Q: What surface does the binder cover on this target, a DUF2605 domain-containing protein from an unclassified Spirulina?

A: It covers a largely helical face, where a run of leucines lies beside aromatic side chains and a few charged ones. The structures and binding effects described here are all computed rather than measured, so they may be mistaken.

Q: The target sequence is: MRSPEPSELVPALLEPLLDDFLYWFGQSIDRLETAPLAFMDAAEQQQLLQSIQTAVQEVRSAKALLQATGVGVAPETLATWHHWVMQGWHVAQQQRSAESASGDDNIQQQ

The starting binder, a nanobody, is: QVQLVETGGGLVQTGGSLRLSCKASGRVSSPGPSGWFRQAPGKERDFVAKISWMRDKTTYADSVKGRFTISRDNASNMVYLLMNNLKPEDTAVYYCAAIALGSDDNGRLTSGEYWGQGTQVTVSS

The predicted pose of the binder on its target:
């Protein structure tokens, strides 16, 4: 068995990862678009929303290229998308903390 | 550096069960999707099962659906493959693979696809 090259990932697990990014970005976009969040500055909320929307377009393009050519994604790019997922999860956690008096919902973090 | 180690292989009779385990160790910032693959002697490596990152969405090869179950414990960085109703055609070396995000010695974020060394599963009649 041959180990993957450090700069690119093989398609078997990369495409599922790209789909996971799109799923979590969608959850974060829905949250950020629904209403102003009291615990965030409005400009920060808009900037985060825009950053995640841009990442969605990047992931969609990467998925199309992978499907058409088999070309992968650089590790630094994957790490950037991972960062945006974590930022969206952080916002979700802050929102649940603000809602704790009305009943707790557990969501999976990490 | 991320390392994957498989355990749980062995010899089992037709109809039996085994549970494979795959432990990820090293500097893992976040686990990603994981999968199991297998390779019989003289054959190409075949996909067996995969599990998504943090959504627990699973996908199986047709030949193992209903008999095999992939699962994950994120707290321990463990991925499992429960194999029931084993058949002689399941005989192979089983490999786990995962995408993981970590950092190198300079603190740079890196991502890679990592493979274990494999564990032998032999199903006798």

Numbering runs sequentially along each chain, with no antibody scheme, and every swap is in the binder. What happens with S111V, in CDR3?

A: Ser111 rests against the target's Leu78. The swap is predicted to strengthen binding, and this variant becomes the current lead. Val111 reaches both Leu9 and Leu78 of the target, and a nonpolar side chain probably suits those leucines better than a hydroxyl. The binder also shifts, with its framework gaining contacts and its Trp53 losing some, so the effect may not be purely local.

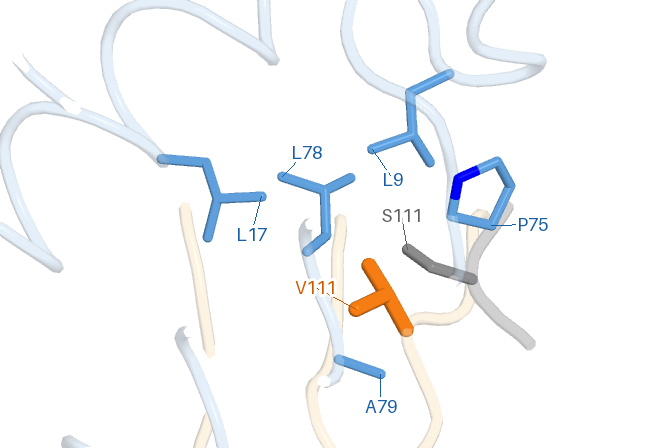
S111V beside target Leu9, Leu78 and Ala79, with the old side chain gray, the new one orange and target residues blue. The close-ups each come from a single predicted structure, whose polar contacts are dashed; some don't hold up in repeat predictions, and the text doesn't count them.

Q: What about S52R, in CDR2?

A: Ser52 only grazes the target's Pro16 and Asp20. The calculation disfavors the swap. Arg52 forms salt bridges with target Asp19 and Asp20, but the binder's Val111 loses its contact with Leu9. The new charge pairs may not repay the cost of fitting in such a long side chain.

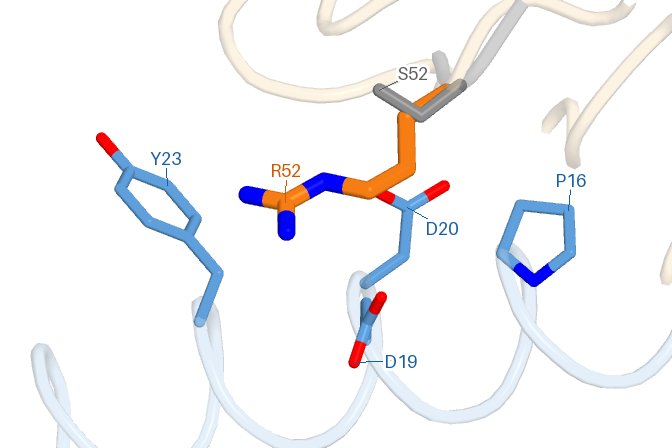
S52R with target Pro16, Asp19, Asp20 and Tyr23.

Q: How does G35Y fare?

A: Gly35, in CDR1, makes faint contact with the target's Leu13. Tyrosine here is predicted to weaken binding sharply, and no reliable bound arrangement emerges. There may simply be no room for a ring where glycine sits.

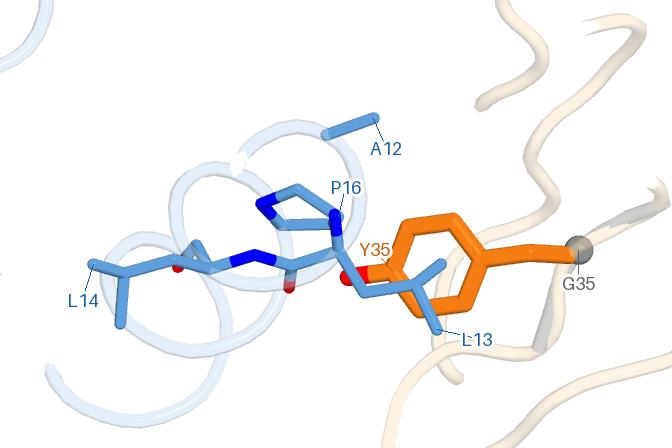
G35Y laid onto the earlier design's pose, near target Ala12, Leu13, Leu14 and Pro16.

Q: And P33I, in the same loop?

A: Pro33 lies against the target's Pro16 and Leu17. Isoleucine is favored by the calculation and is carried forward. It keeps both contacts and adds target Leu13, plausibly covering the nonpolar helix face more fully. Nearby, the binder's Trp53 and Met54 give up backbone hydrogen bonds to target Asp20, while Ser52 gains a hydrogen bond and Arg55 a salt bridge to that same residue.

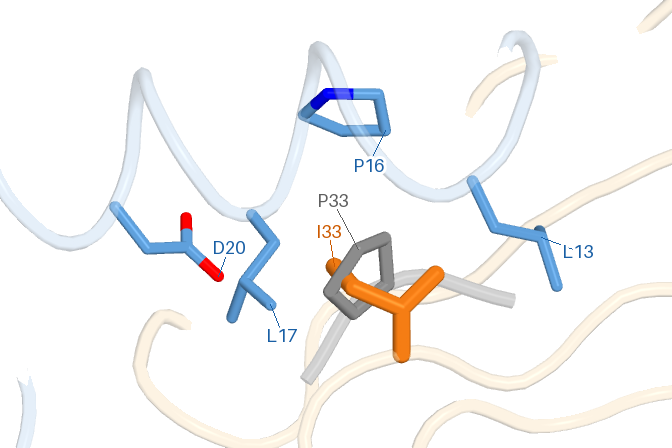
P33I with target Leu13, Pro16, Leu17 and Asp20.

Q: What does the pair L101S/V111I do?

A: In the current lead, Leu101 touches the target's Leu17 and His82, and Val111 touches its Pro75, Leu78 and Ala79. Together the swaps are predicted to weaken binding. Ser101 finds no lasting partner, Ile111 loses Pro75, and the binder's Leu109 comes away from target His83 and Met86. Lost nonpolar packing is a likely cause, though the two swaps cannot be judged separately.

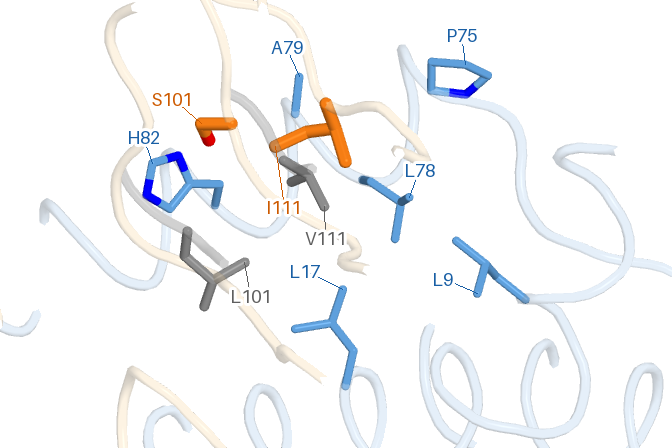
L101S/V111I with target Leu17, Pro75, Leu78, Ala79 and His82.

Q: What of L101E by itself?

A: This replaces the same leucine, which leans on target Leu17 and His82, and the calculation disfavors it. Glu101 holds no stable contact, the binder shifts, and its Leu109 again leaves His83 and Met86. A carboxylate is probably a poor substitute for leucine against this partly greasy patch.

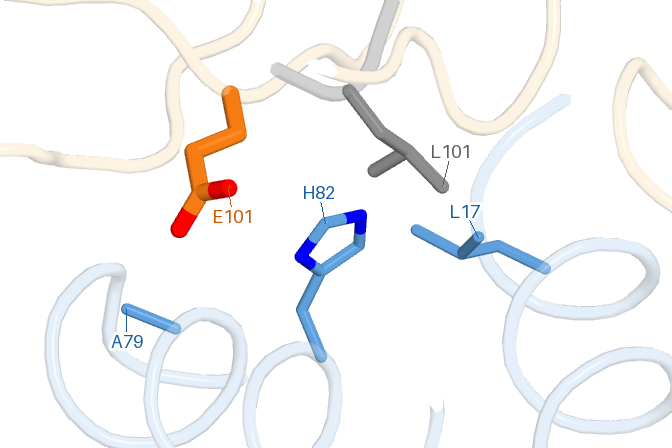
L101E with target Leu17, Ala79 and His82.

Q: How about L109Y, further along CDR3?

A: Leu109 sits against the target's His83 and Met86. Tyrosine is predicted to weaken binding. It keeps both partners and adds His82, but the binder's Leu101 loses target Leu17. The ring may crowd its neighbor, gaining a contact at the edge at the expense of a more useful one.

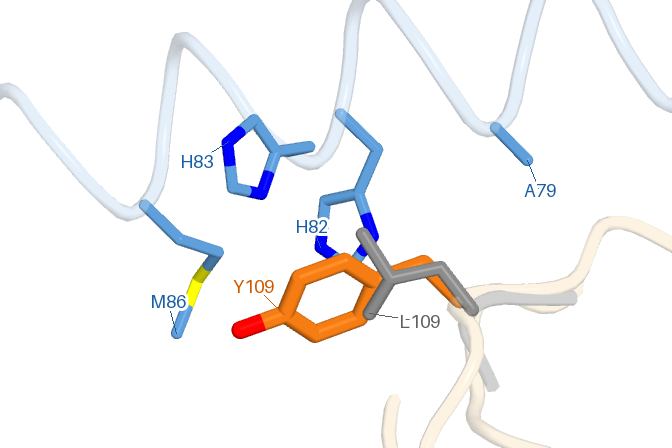
L109Y with target Ala79, His82, His83 and Met86.

Q: What follows from L101P?

A: Leu101 still spans target Leu17 and His82 in the current lead. Proline is strongly disfavored by the calculation, which cannot place the binder with any certainty. Besides shortening the side chain, proline restricts the backbone and removes its amide hydrogen, which could distort CDR3.

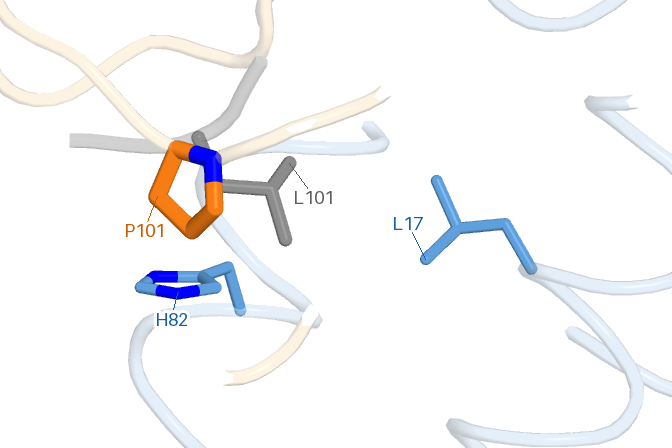
L101P with target Leu17 and His82.

Q: Back in CDR1, what does G32L do?

A: Gly32 just brushes the target's Asp20. Leucine is predicted to strengthen binding, giving a new current lead. Leu32 settles against target Leu17 and His82, apparently filling space that glycine leaves empty. The binder's Met54 and Arg55 gain contacts with target Trp24, while its Leu101 gives up Leu17 and its Leu109 leaves His83 and Met86.

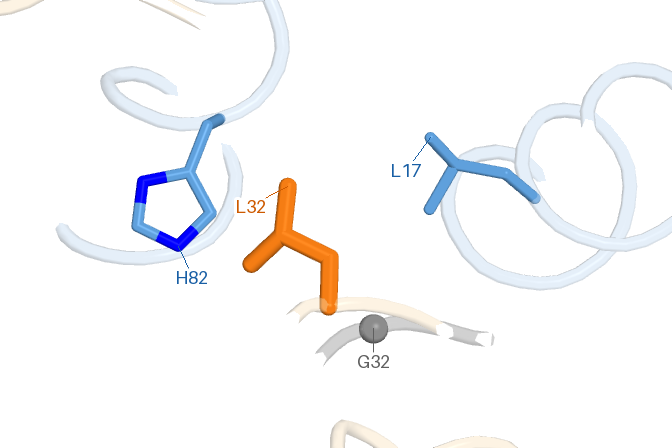
G32L with target Leu17 and His82.

Q: And I99L, in CDR3?

A: Ile99 meets the target's Leu13, Leu14 and Leu17. The calculation favors leucine, and it is kept. It touches the same residues, so any advantage is probably one of shape, with the branch moved further from the backbone. The loop also gains a hold on target Pro75, through packing by Thr110 and a backbone-to-backbone hydrogen bond from Val111.

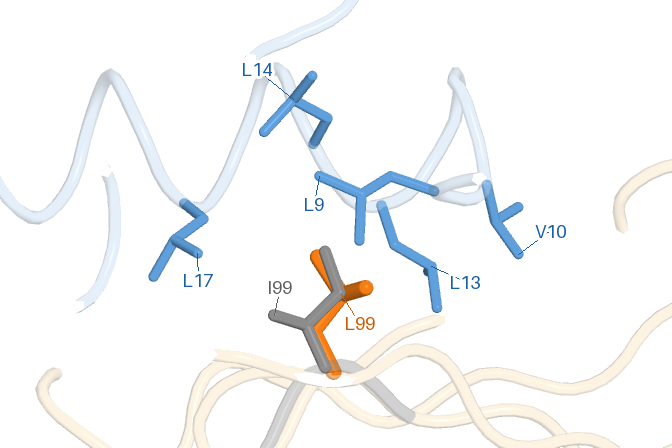
I99L with target Leu9, Val10, Leu13, Leu14 and Leu17.

Q: What is the effect of R55H?

A: Arg55, in CDR2, lies along the target's Asp20, Tyr23 and Trp24 and forms a salt bridge with Asp20. The swap is predicted to weaken binding greatly. His55 retains only Tyr23. Being shorter and mostly uncharged, histidine likely can neither pair with the aspartate nor span both aromatic rings.

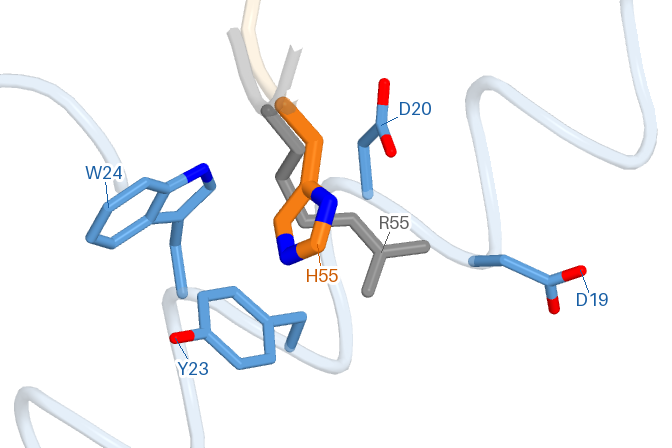
R55H with target Asp19, Asp20, Tyr23 and Trp24.

Q: And its neighbor, with M54F?

A: Met54 nestles among the target's Asp20, Phe21, Trp24 and Trp89. Phenylalanine is heavily disfavored by the calculation. It keeps the two tryptophans and picks up His82, but loses Asp20 and Phe21. A rigid ring probably cannot fit this aromatic hollow as a slimmer, more flexible chain does.

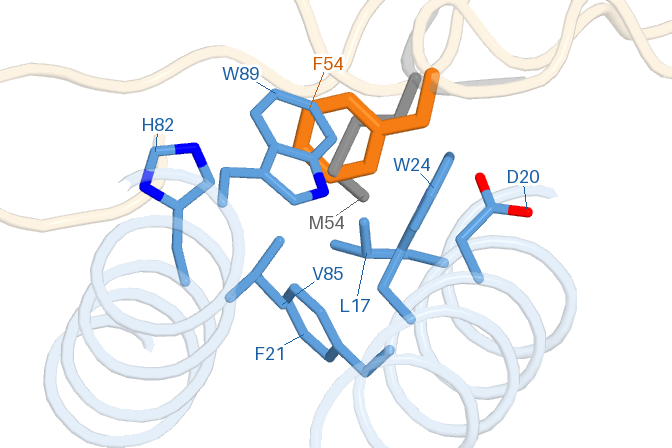
M54F with target Asp20, Phe21, Trp24, His82 and Trp89.

Q: How does L99I/L101F compare with the current lead?

A: Leu99 covers target Leu13, Leu14 and Leu17, while Leu101 now touches only His82. The pair is predicted to weaken binding. Ile99 keeps the same partners and Phe101 adds target Ala79, but the binder's Thr110 and Val111 lose their hold on Pro75. Undoing I99L could account for that, so the effect of phenylalanine itself stays uncertain.

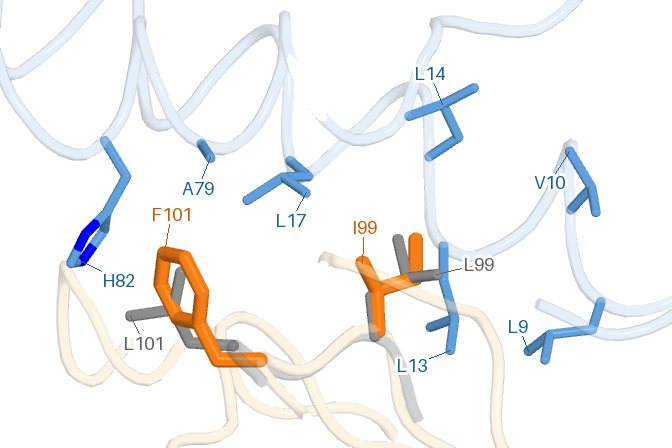
L99I/L101F with target Leu13, Leu14, Leu17, Ala79 and His82.

Q: What about L32G/R55K?

A: Leu32 contacts target Leu17 and His82, and Arg55 contacts Tyr23 and Trp24 while pairing with Asp20. The calculation strongly disfavors this variant and finds no dependable binding position. It removes a leucine that was favored earlier and trades arginine's broad, flat end for a small amine. Either could matter, and lysine is not tested alone.

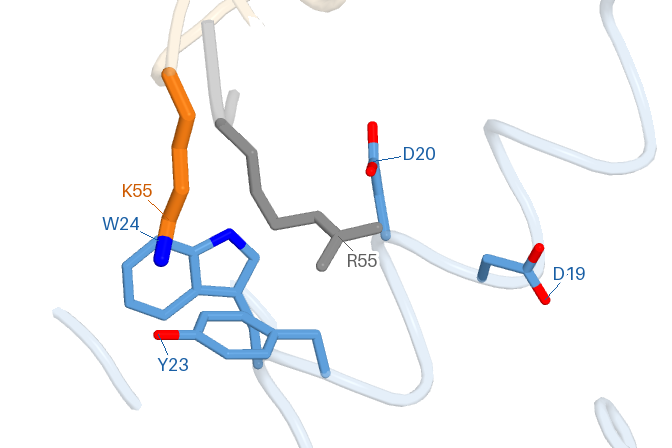
The R55K swap, with the variant laid onto the earlier design's pose, near target Asp19, Asp20, Tyr23 and Trp24.

Q: What does M54L do?

A: Met54 again starts among target Asp20, Phe21, Trp24 and Trp89. Predicted binding is essentially unchanged, so the current lead keeps methionine. Leu54 packs against Asp20, Phe21 and Trp89, with a backbone hydrogen bond to Trp24. The hollow seems to accept a medium-sized aliphatic chain more readily than a ring.

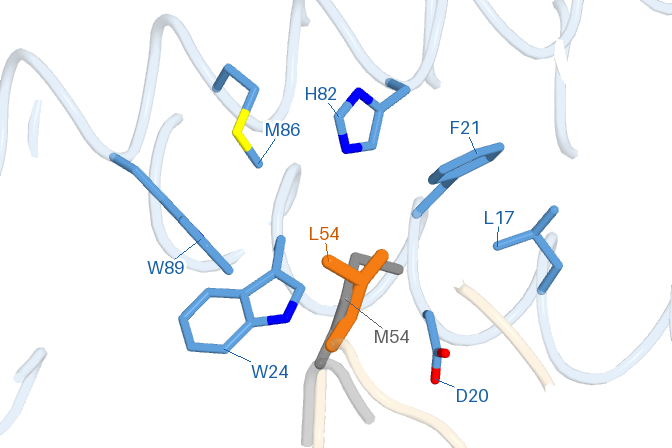
M54L with target Asp20, Phe21, Trp24 and Trp89.

Q: And G112S?

A: Gly112, in CDR3, has no consistent contact with the target. The calculation is about neutral on serine, and the swap is not kept. Ser112 only skims target Pro75, which suggests that this position lies at the margin of the interface.

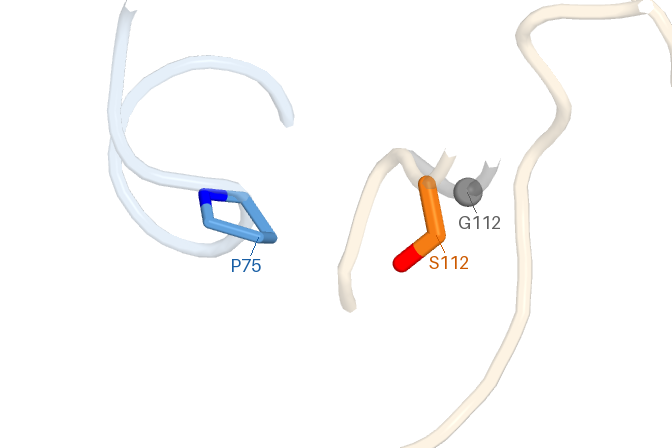
G112S with target Pro75.

Q: What comes of S52A/E113T?

A: Ser52 hydrogen-bonds to the target's Asp20, and Glu113 rests on its Leu9. The pair is predicted to weaken binding substantially. Ala52 has no hydroxyl to offer Asp20, and Thr113 makes no lasting contact. The binder's Leu99 also loses target Leu17, and Val111 loses its hydrogen bond to Pro75. The lost serine bond is a plausible contributor, but neither swap is isolated.

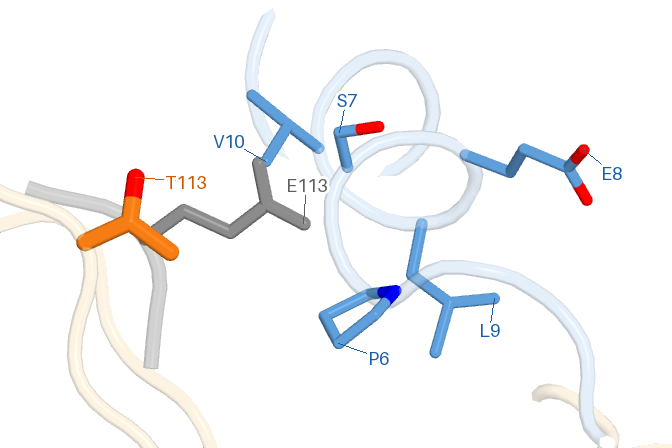
The E113T swap with target Pro6, Ser7, Glu8, Leu9 and Val10.

Q: How does V111Y fare?

A: Val111 packs against target Leu78 and Ala79, with its backbone bonded to Pro75. Tyrosine is disfavored by a wide margin in the calculation. It reaches as far as target His82, but the hydrogen bond disappears, and the binder's Leu99, Thr110 and Glu113 each lose a contact. The ring probably pries CDR3 away from a spot that suits a compact side chain.

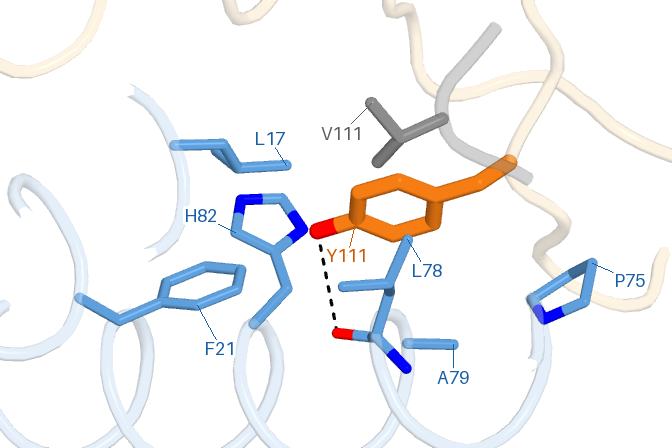
V111Y with target Pro75, Leu78, Ala79 and His82.

Q: And L99Y/L109K?

A: Leu99 lies on target Leu13, Leu14 and Leu17, while Leu109 by now only grazes Glu76 and Ala79. The pair is predicted to strengthen binding and becomes the current lead. Tyr99 keeps all three leucines and extends to target Leu78, and the binder's Met54 gains Val85. Lys109 remains as peripheral as the leucine it replaces. A ring bridging two helical stretches is an appealing explanation, but lysine near Glu76 may also help, and neither can take sole credit.

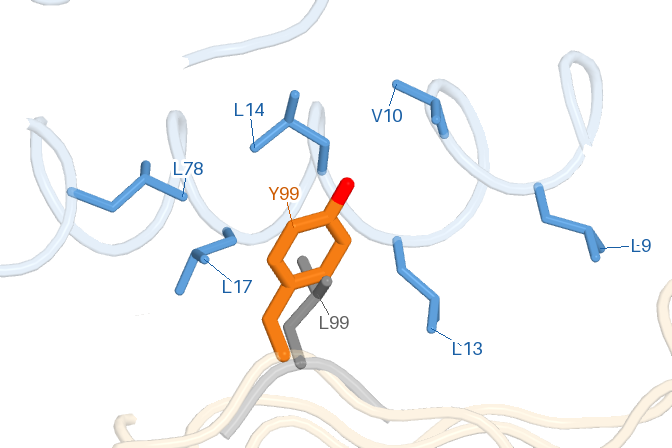
The L99Y swap with target Leu13, Leu14, Leu17 and Leu78.

Q: Which design is best overall?

A: That last variant is, carrying G32L/P33I/I99Y/L109K/S111V relative to the start. It is predicted to bind far more strongly than the starting nanobody, and its interface is modelled with confidence.

Its sequence is: QVQLVETGGGLVQTGGSLRLSCKASGRVSSPLISGWFRQAPGKERDFVAKISWMRDKTTYADSVKGRFTISRDNASNMVYLLMNNLKPEDTAVYYCAAYALGSDDNGRKTVGEYWGQGTQVTVSS

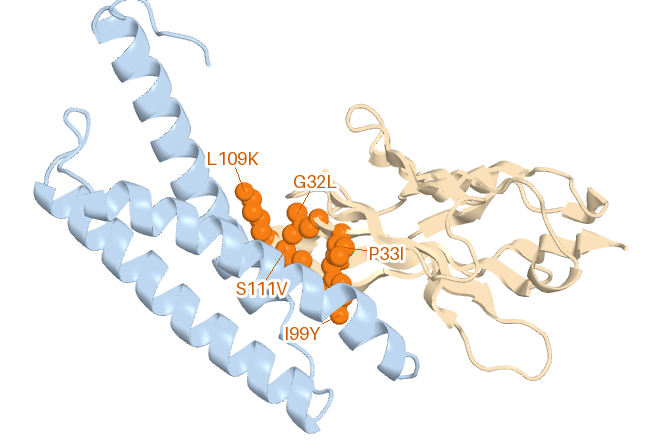
The final complex, with the target pale blue, the binder pale orange and the side chains that differ from the start as orange spheres.

Q: What does this target want from a binder?

A: The predictions favor well-fitted nonpolar cover for the target's Leu13, Leu14, Leu17 and Leu78. The binder supplies it with leucine at 32, isoleucine at 33, and leucine at 99 or, alongside Lys109, tyrosine. They also favor leucine at 101 against target His82, and a compact valine at 111, whose backbone bonds to target Pro75.

In CDR2, they favor methionine or leucine at 54 among the target's Phe21, Trp24 and Trp89, and serine at 52 to hydrogen-bond with Asp20. Arginine is preferred at 55, where it lies along target Asp20, Tyr23 and Trp24, although its salt bridge is not seen in the final model.

The calculation argues against bulky rings at binder positions 35, 54, 109 and 111, arginine at 52, histidine at 55, and glutamate or proline at 101. Added contacts tend to be favored only when the neighboring side chains keep a good fit as well.